Antibody Fv substitutions against ClpS

The target is the ATP-dependent Clp protease adaptor ClpS from Bacteroidota, possibly one domain of it: MFIDQKTEGEVREEVISTTKDIKDLILFNDDVHTFDFVIKSLMRICSHSAEQAEQSAYIVHNNGKCTVKHGEVSKIKPMCKALTDQGLTAEVK

The starting heavy chain (HC) and light chain (LC), each numbered sequentially: VH: EVQLVESGGVLVKPGGSLKLSCAASGFTFSKYNMSWVRQTPEKRLEWVATIFPDGSQTYYTDDVKGRFTVSRDNARNNLFLQMSHLRSEDTGIYYCSRIRKFWSLDFWGRGTTLTVSS VL: DIQMTQSPTSLSVSVGETVTITCRISENILDALAWYQQKEGKSPQLLVYAASKLADGVPSRFSGSGSGTQYSLKINSLQSEDFGNYYCQHIFTELPTFGGGTKVEIK

The two are predicted to dock like this:
């Protein structure tokens, strides 16, 4: 496993990606959508398992927000747009 | 203060049509899901319909699909229920309700009574 | 379809007694359950949301509990103003349903 970006000489991993920006996709509670709607959206858009989506929906409704994905901005931004296109409130931070 | 005032309930013969109204005040109406809930003469509560804040989505209990239409006028703070092909089992008190946290019905109107009888 | 079974259908009790009403649901609803009180001649009012959170202005003698498929409403030291009908409602989907109701009346 090649992992340590502190290692000098990692030149070839930069060829494809122009950024290594790692961000969080955060889903915020609204008073409009049900548990079931949120769960189905997370499974479809963020590739959550049913259990993961249920836990995330529970956290969103009870705590106001939940990180639902962590990763490269290039992968997270389309997910964020898909969630907001469904009428949900999401941000990349 | 939040207020929800239903009107339009009357005696109607089976097969008839009727439009119920609900006037809302004391809150930003356009931000909330709104629902119609009815109470039967036997005191059971039955959810009828829900409409999203912008009117983009509506949901109905199976018994009323194709016969009832929920709508809203956000400029005038009104919720409506258009009913057609009324049946005796539609008899009851119709409440307008605001949906809040966890889809709970945190405010209910006073109700308007519909009687469907020959 | 999510099925709701509320019990008991009625209770005959005295002031000062403790009352427990139960709602069983056919599937896990993740605490998406509300309790409503309806006094005679009045509209229903929200008592509890999210299974256990009291609505504003509701006395602390009311409490909601449970998880998964079984939930309860408890009234400690029932007062004369607490007689009436009580309803649970699941709000897990866009097709919510109510329990059949529980009439709480004076013994």

Every structure, gain, loss and neutral effect described here is a computational estimate, not a measurement.

The first variant substitutes W to H at HC position 103, in CDR-H3. The tryptophan lies against the target's V32, H33 and T34 and hydrogen bonds to the V32 backbone. Predicted affinity is about the same, so the start remains the running best. Histidine contacts the target's loop from D31 to T34 and bonds to the H33 backbone instead, suggesting that a smaller polar ring can do similar work.

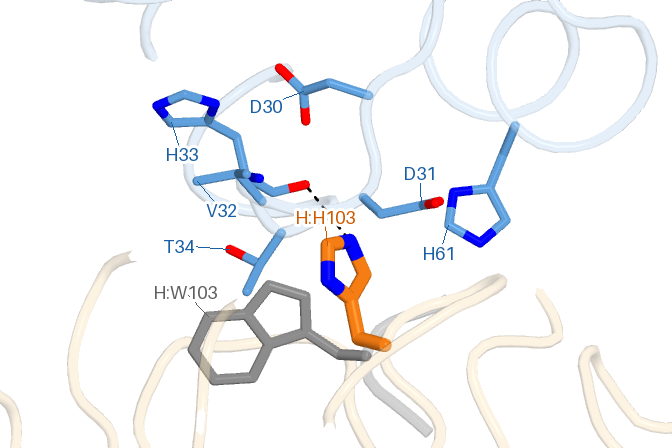
W to H at HC 103 beside target D31 to T34, with the old side chain gray, the new one orange and the target's residues blue. Throughout, dashed lines are the polar contacts of just the one model drawn; a bond that most other predictions lack is treated as absent in the text.

The next variant pairs N to R at HC position 33 with F to Y at HC position 102. N33, in CDR-H1, touches target V32 and bonds to its backbone, while F102 rests on target F35 and H61. The modelled interface deteriorates. Arginine bonds to the target's D31 and V32 backbones, and tyrosine to that of H61, but HC F52 and P53 lose contact with target H33 and V32, respectively. This variant alone cannot assign the blame.

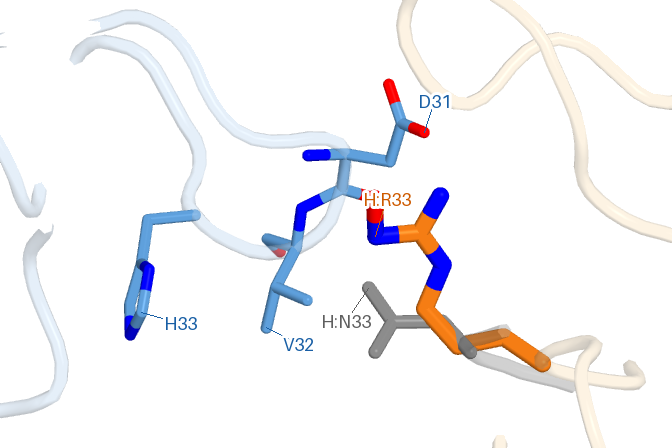
N to R at HC 33, with target D31, V32 and H33.

F to Y at HC position 102 is then tried alone, replacing the ring on target F35 and H61. It is predicted to be harmless, without displacing the running best. Tyrosine trades the F35 contact for a bond to the H61 backbone. The previous loss therefore probably comes from the arginine, whose length may disturb its neighbours.

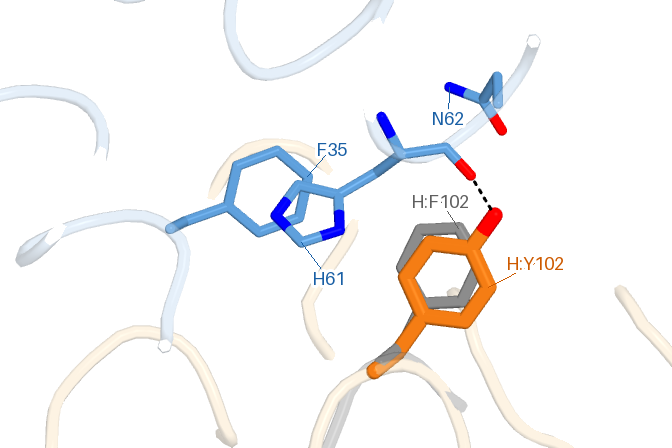
F to Y at HC 102, with target F35, H61 and N62.

W to S at HC position 103 replaces the ring covering target V32 to T34. By the model, this variant is less likely to bind. Serine only grazes target H33 and, unlike histidine, seems too short to cover the loop or bond to its backbone.

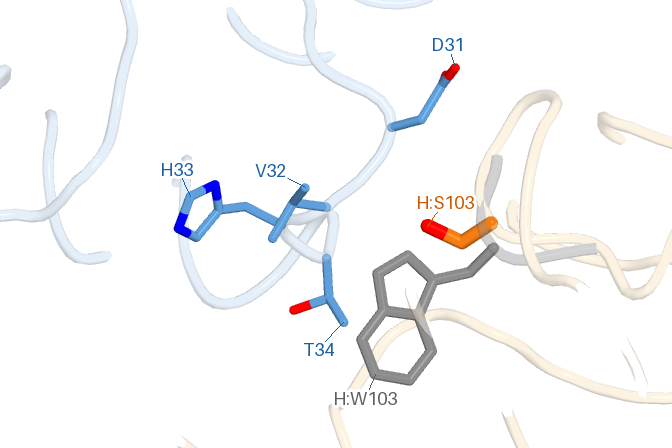
W to S at HC 103, with target D31 to T34.

In CDR-H2, F to I at HC position 52 replaces a ring lying on target V32 and H33. The result is a predicted loss. Isoleucine keeps no consistent contact with the target, so being hydrophobic is apparently not enough without the ring's reach and flat face.

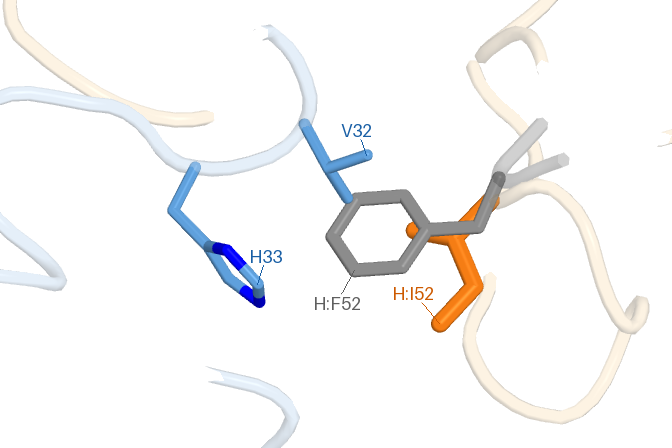
F to I at HC 52, with target V32 and H33.

T to I at LC position 93 alters a CDR-L3 residue that sits against target D36. Predicted affinity is far lower. The model cannot place this variant reliably, so its contacts are unknown. A larger, nonpolar side chain may be unwelcome beside the charged aspartate, but that is conjecture.

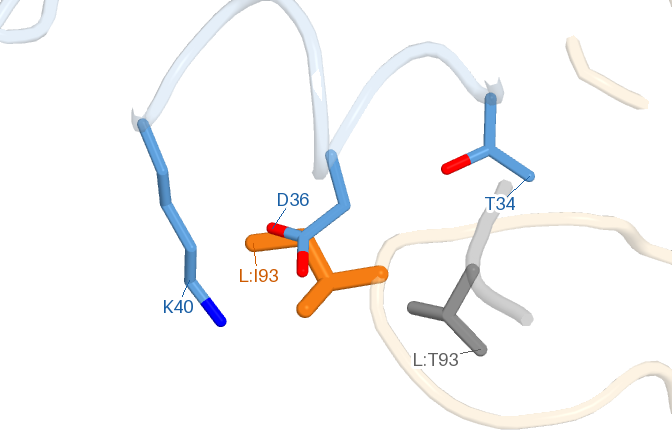
T to I at LC 93, laid onto the earlier design's pose, with target T34, D36 and K40.

F to Y at HC position 52 adds a hydroxyl to the ring on target V32 and H33. The modelled interface improves, and this becomes the running best. Tyrosine touches the same two residues, which supports a need for an aromatic ring, though the contacts do not explain its advantage over phenylalanine.

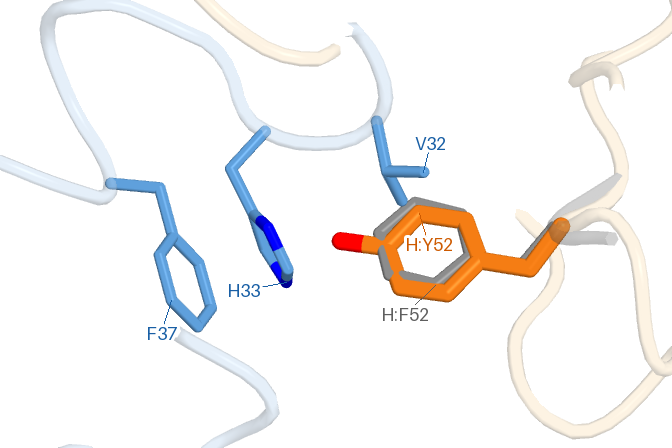
F to Y at HC 52, with target V32, H33 and F37.

Next comes W to I at HC position 103, where tryptophan now touches target V32 and T34 and still bonds to the V32 backbone. The substitution is predicted to be harmful. Isoleucine contacts target D31, V32 and H33, but its side chain cannot hydrogen bond, and HC F102 loses a contact it now has with target N62. With the histidine and serine results, this suggests a need for both bulk and a polar group.

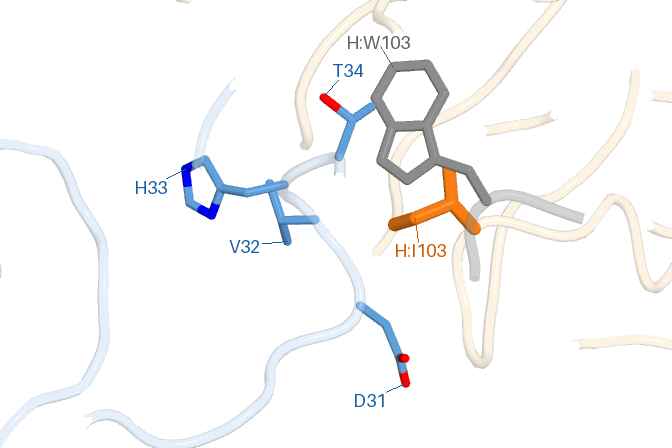
W to I at HC 103, with target D31 to T34.

F to L at LC position 92 changes a residue whose ring nestles against the target helix at F35, D36 and I39, and whose backbone bonds to target T34 and D36. A large predicted loss follows. Leucine keeps only the F35 contact and the D36 backbone bond, and LC D31 loses its bond to target Y58. The ring probably seats the light chain against the helix.

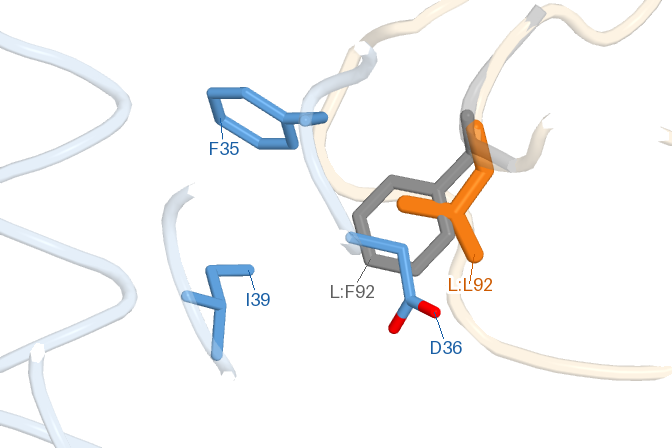
F to L at LC 92, with target F35, D36 and I39.

N to L at HC position 33 replaces the amide that touches target V32 and bonds to its backbone. Predicted affinity is lower. Leucine, similar in size, keeps the contact but loses the bond. Since arginine made bonds but lost packing, asparagine may suit this site by providing both.

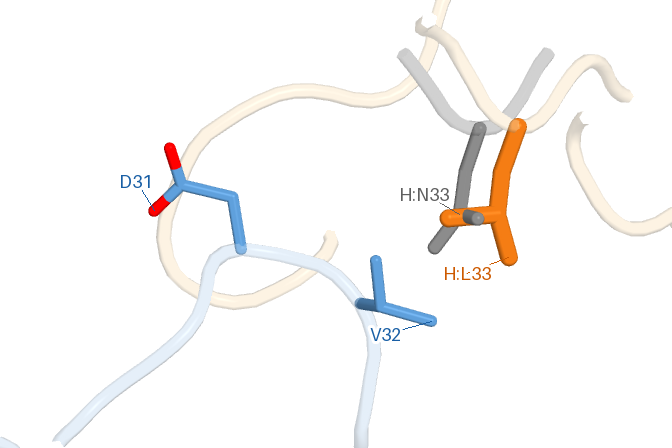
N to L at HC 33, with target D31 and V32.

F to T at HC position 102 removes the ring from target F35, H61 and N62. The predicted effect is neutral, and the running best stands. Threonine moves to target V32, H33 and T34, while HC W103 leaves that loop for F35 and H61. The two neighbours roughly exchange places, which may keep both patches covered.

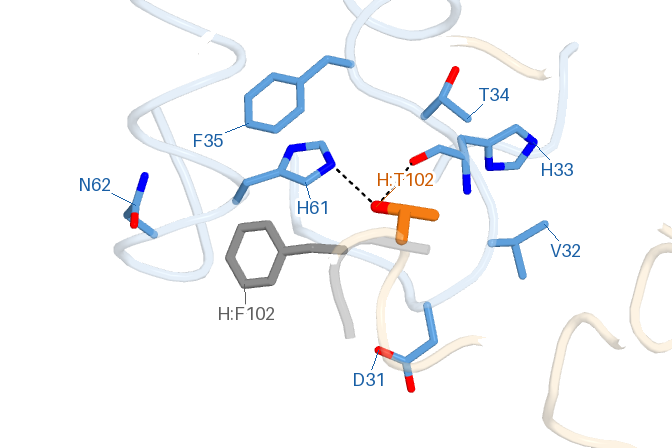
F to T at HC 102, with target D31 to F35, H61 and N62.

In CDR-L1, A to N at LC position 32 enlarges a small residue touching target F35. The variant is about as likely to bind, by the model, and is not carried forward. Asparagine still touches F35, and LC K53 gains a bond to target N62, but LC D31 parts from target Y58 and HC F102 from N62. These changes may cancel out.

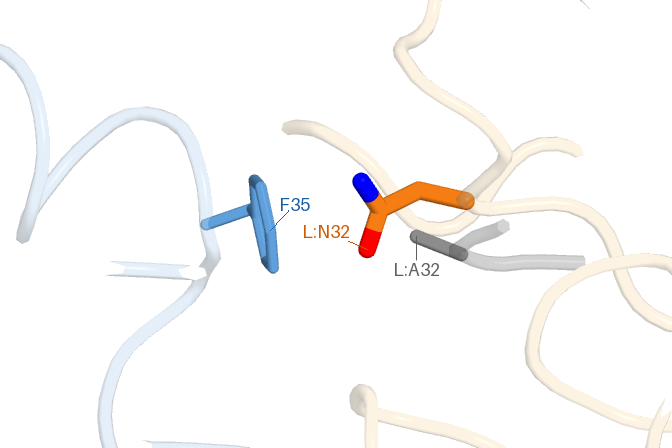
A to N at LC 32, with target F35.

The following variant combines F to L at HC position 102 with D to Q at LC position 31. The phenylalanine contacts target F35, H61 and N62, and the aspartate rests on target Y58 and bonds to it. Predicted affinity is higher, and both substitutions enter the running best. Leucine keeps F35 and H61, glutamine only brushes Y58, LC K53 bonds to N62, and HC W103 loses its packing against target V32. The lysine bond may help, but it also appeared in the neutral variant just before. Neither substitution is tested alone, so neither can take the credit.

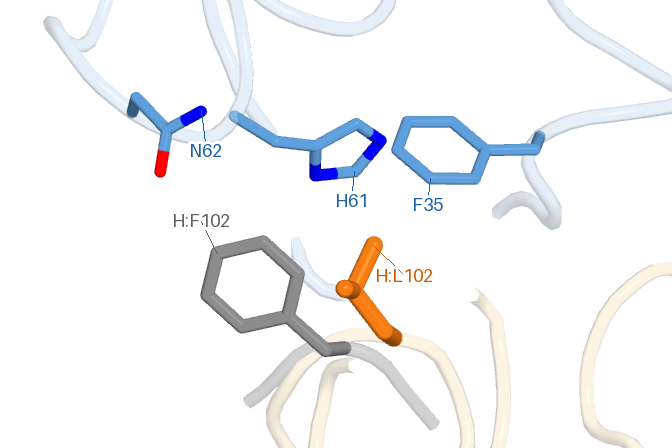
F to L at HC 102, with target F35, H61 and N62.

I to L at LC position 91 changes a CDR-L3 residue in only faint contact with target T34. The modelled interface deteriorates. Leucine is just as remote, and HC W103 even regains its packing against target V32, so the contacts do not account for the loss.

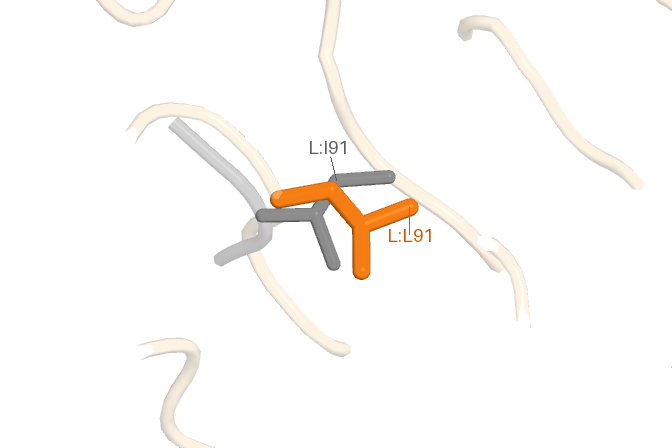
I to L at LC 91, with no target residue close enough to draw.

I to T at LC position 91 replaces that same isoleucine, which scarcely meets target T34. This is predicted to be helpful and becomes the running best. Threonine hardly reaches the target either, but LC L30 gains contact with target F35. Threonine and isoleucine both branch at the beta carbon and leucine does not, so a small branched residue may help indirectly by shaping the loop.

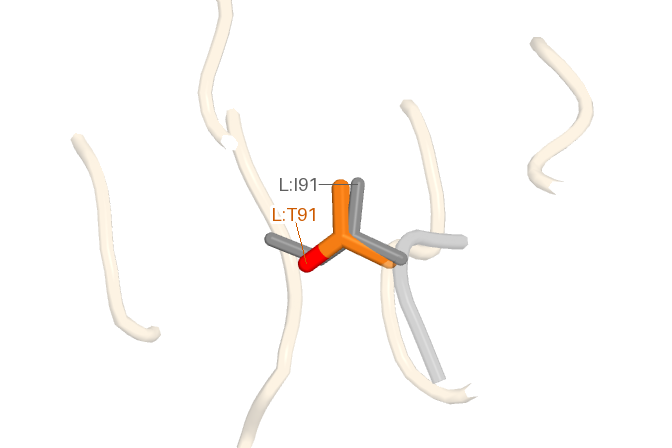
I to T at LC 91, with no target residue near enough to show.

E to Y at LC position 94 replaces a glutamate that touches and bonds to target T34 while lying near the like-charged D36. By the model, the variant is far less likely to bind. Tyrosine contacts target T34 and F37 but loses the hydrogen bond. That bond, or room for the glutamate's slimmer shape, seems to matter more than relieving the repulsion.

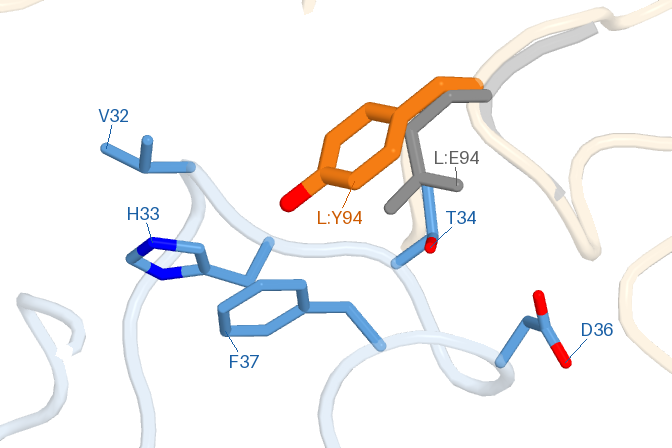
E to Y at LC 94, with target V32, H33, T34, D36 and F37.

The overall best design carries HC Y52, HC L102, LC Q31 and LC T91. Its predicted affinity is far higher than the start's, and in its confidently modelled interface LC Q31 bonds to target Y58. Its sequence is: VH: EVQLVESGGVLVKPGGSLKLSCAASGFTFSKYNMSWVRQTPEKRLEWVATIYPDGSQTYYTDDVKGRFTVSRDNARNNLFLQMSHLRSEDTGIYYCSRIRKLWSLDFWGRGTTLTVSS VL: DIQMTQSPTSLSVSVGETVTITCRISENILQALAWYQQKEGKSPQLLVYAASKLADGVPSRFSGSGSGTQYSLKINSLQSEDFGNYYCQHTFTELPTFGGGTKVEIK

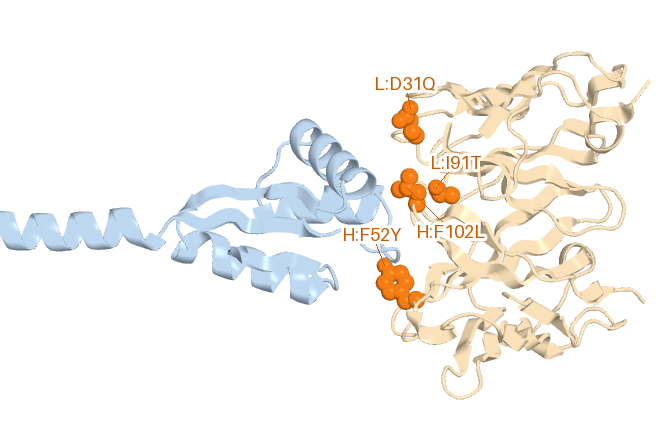
The final complex, with the target pale blue, the binder pale orange and the side chains that differ from the start as orange spheres.

The predictions favor a binder that grips the target's V32 to T34 loop and the adjoining helix at F35, D36 and I39. On the loop, they favor a compact amide at HC 33, an aromatic ring at HC 52, preferably tyrosine, and a hydrogen-bonding ring, tryptophan or histidine, at HC 103. Where loop meets helix, they favor keeping LC F92, T93 and E94, whose tested replacements bring the largest predicted losses.

The contacts around target Y58, H61 and N62 look more adaptable. HC 102 accepts several kinds of side chain, with leucine favored as a pair with LC Q31, and LC 32 tolerates asparagine. Slightly back from the target, threonine is favored at LC 91 and leucine is not. The predictions argue against trading the rings at HC 52, HC 103 or LC 92 for aliphatic or small residues, putting a long or purely nonpolar residue at HC 33, or adding hydrophobic bulk at LC 93 and 94.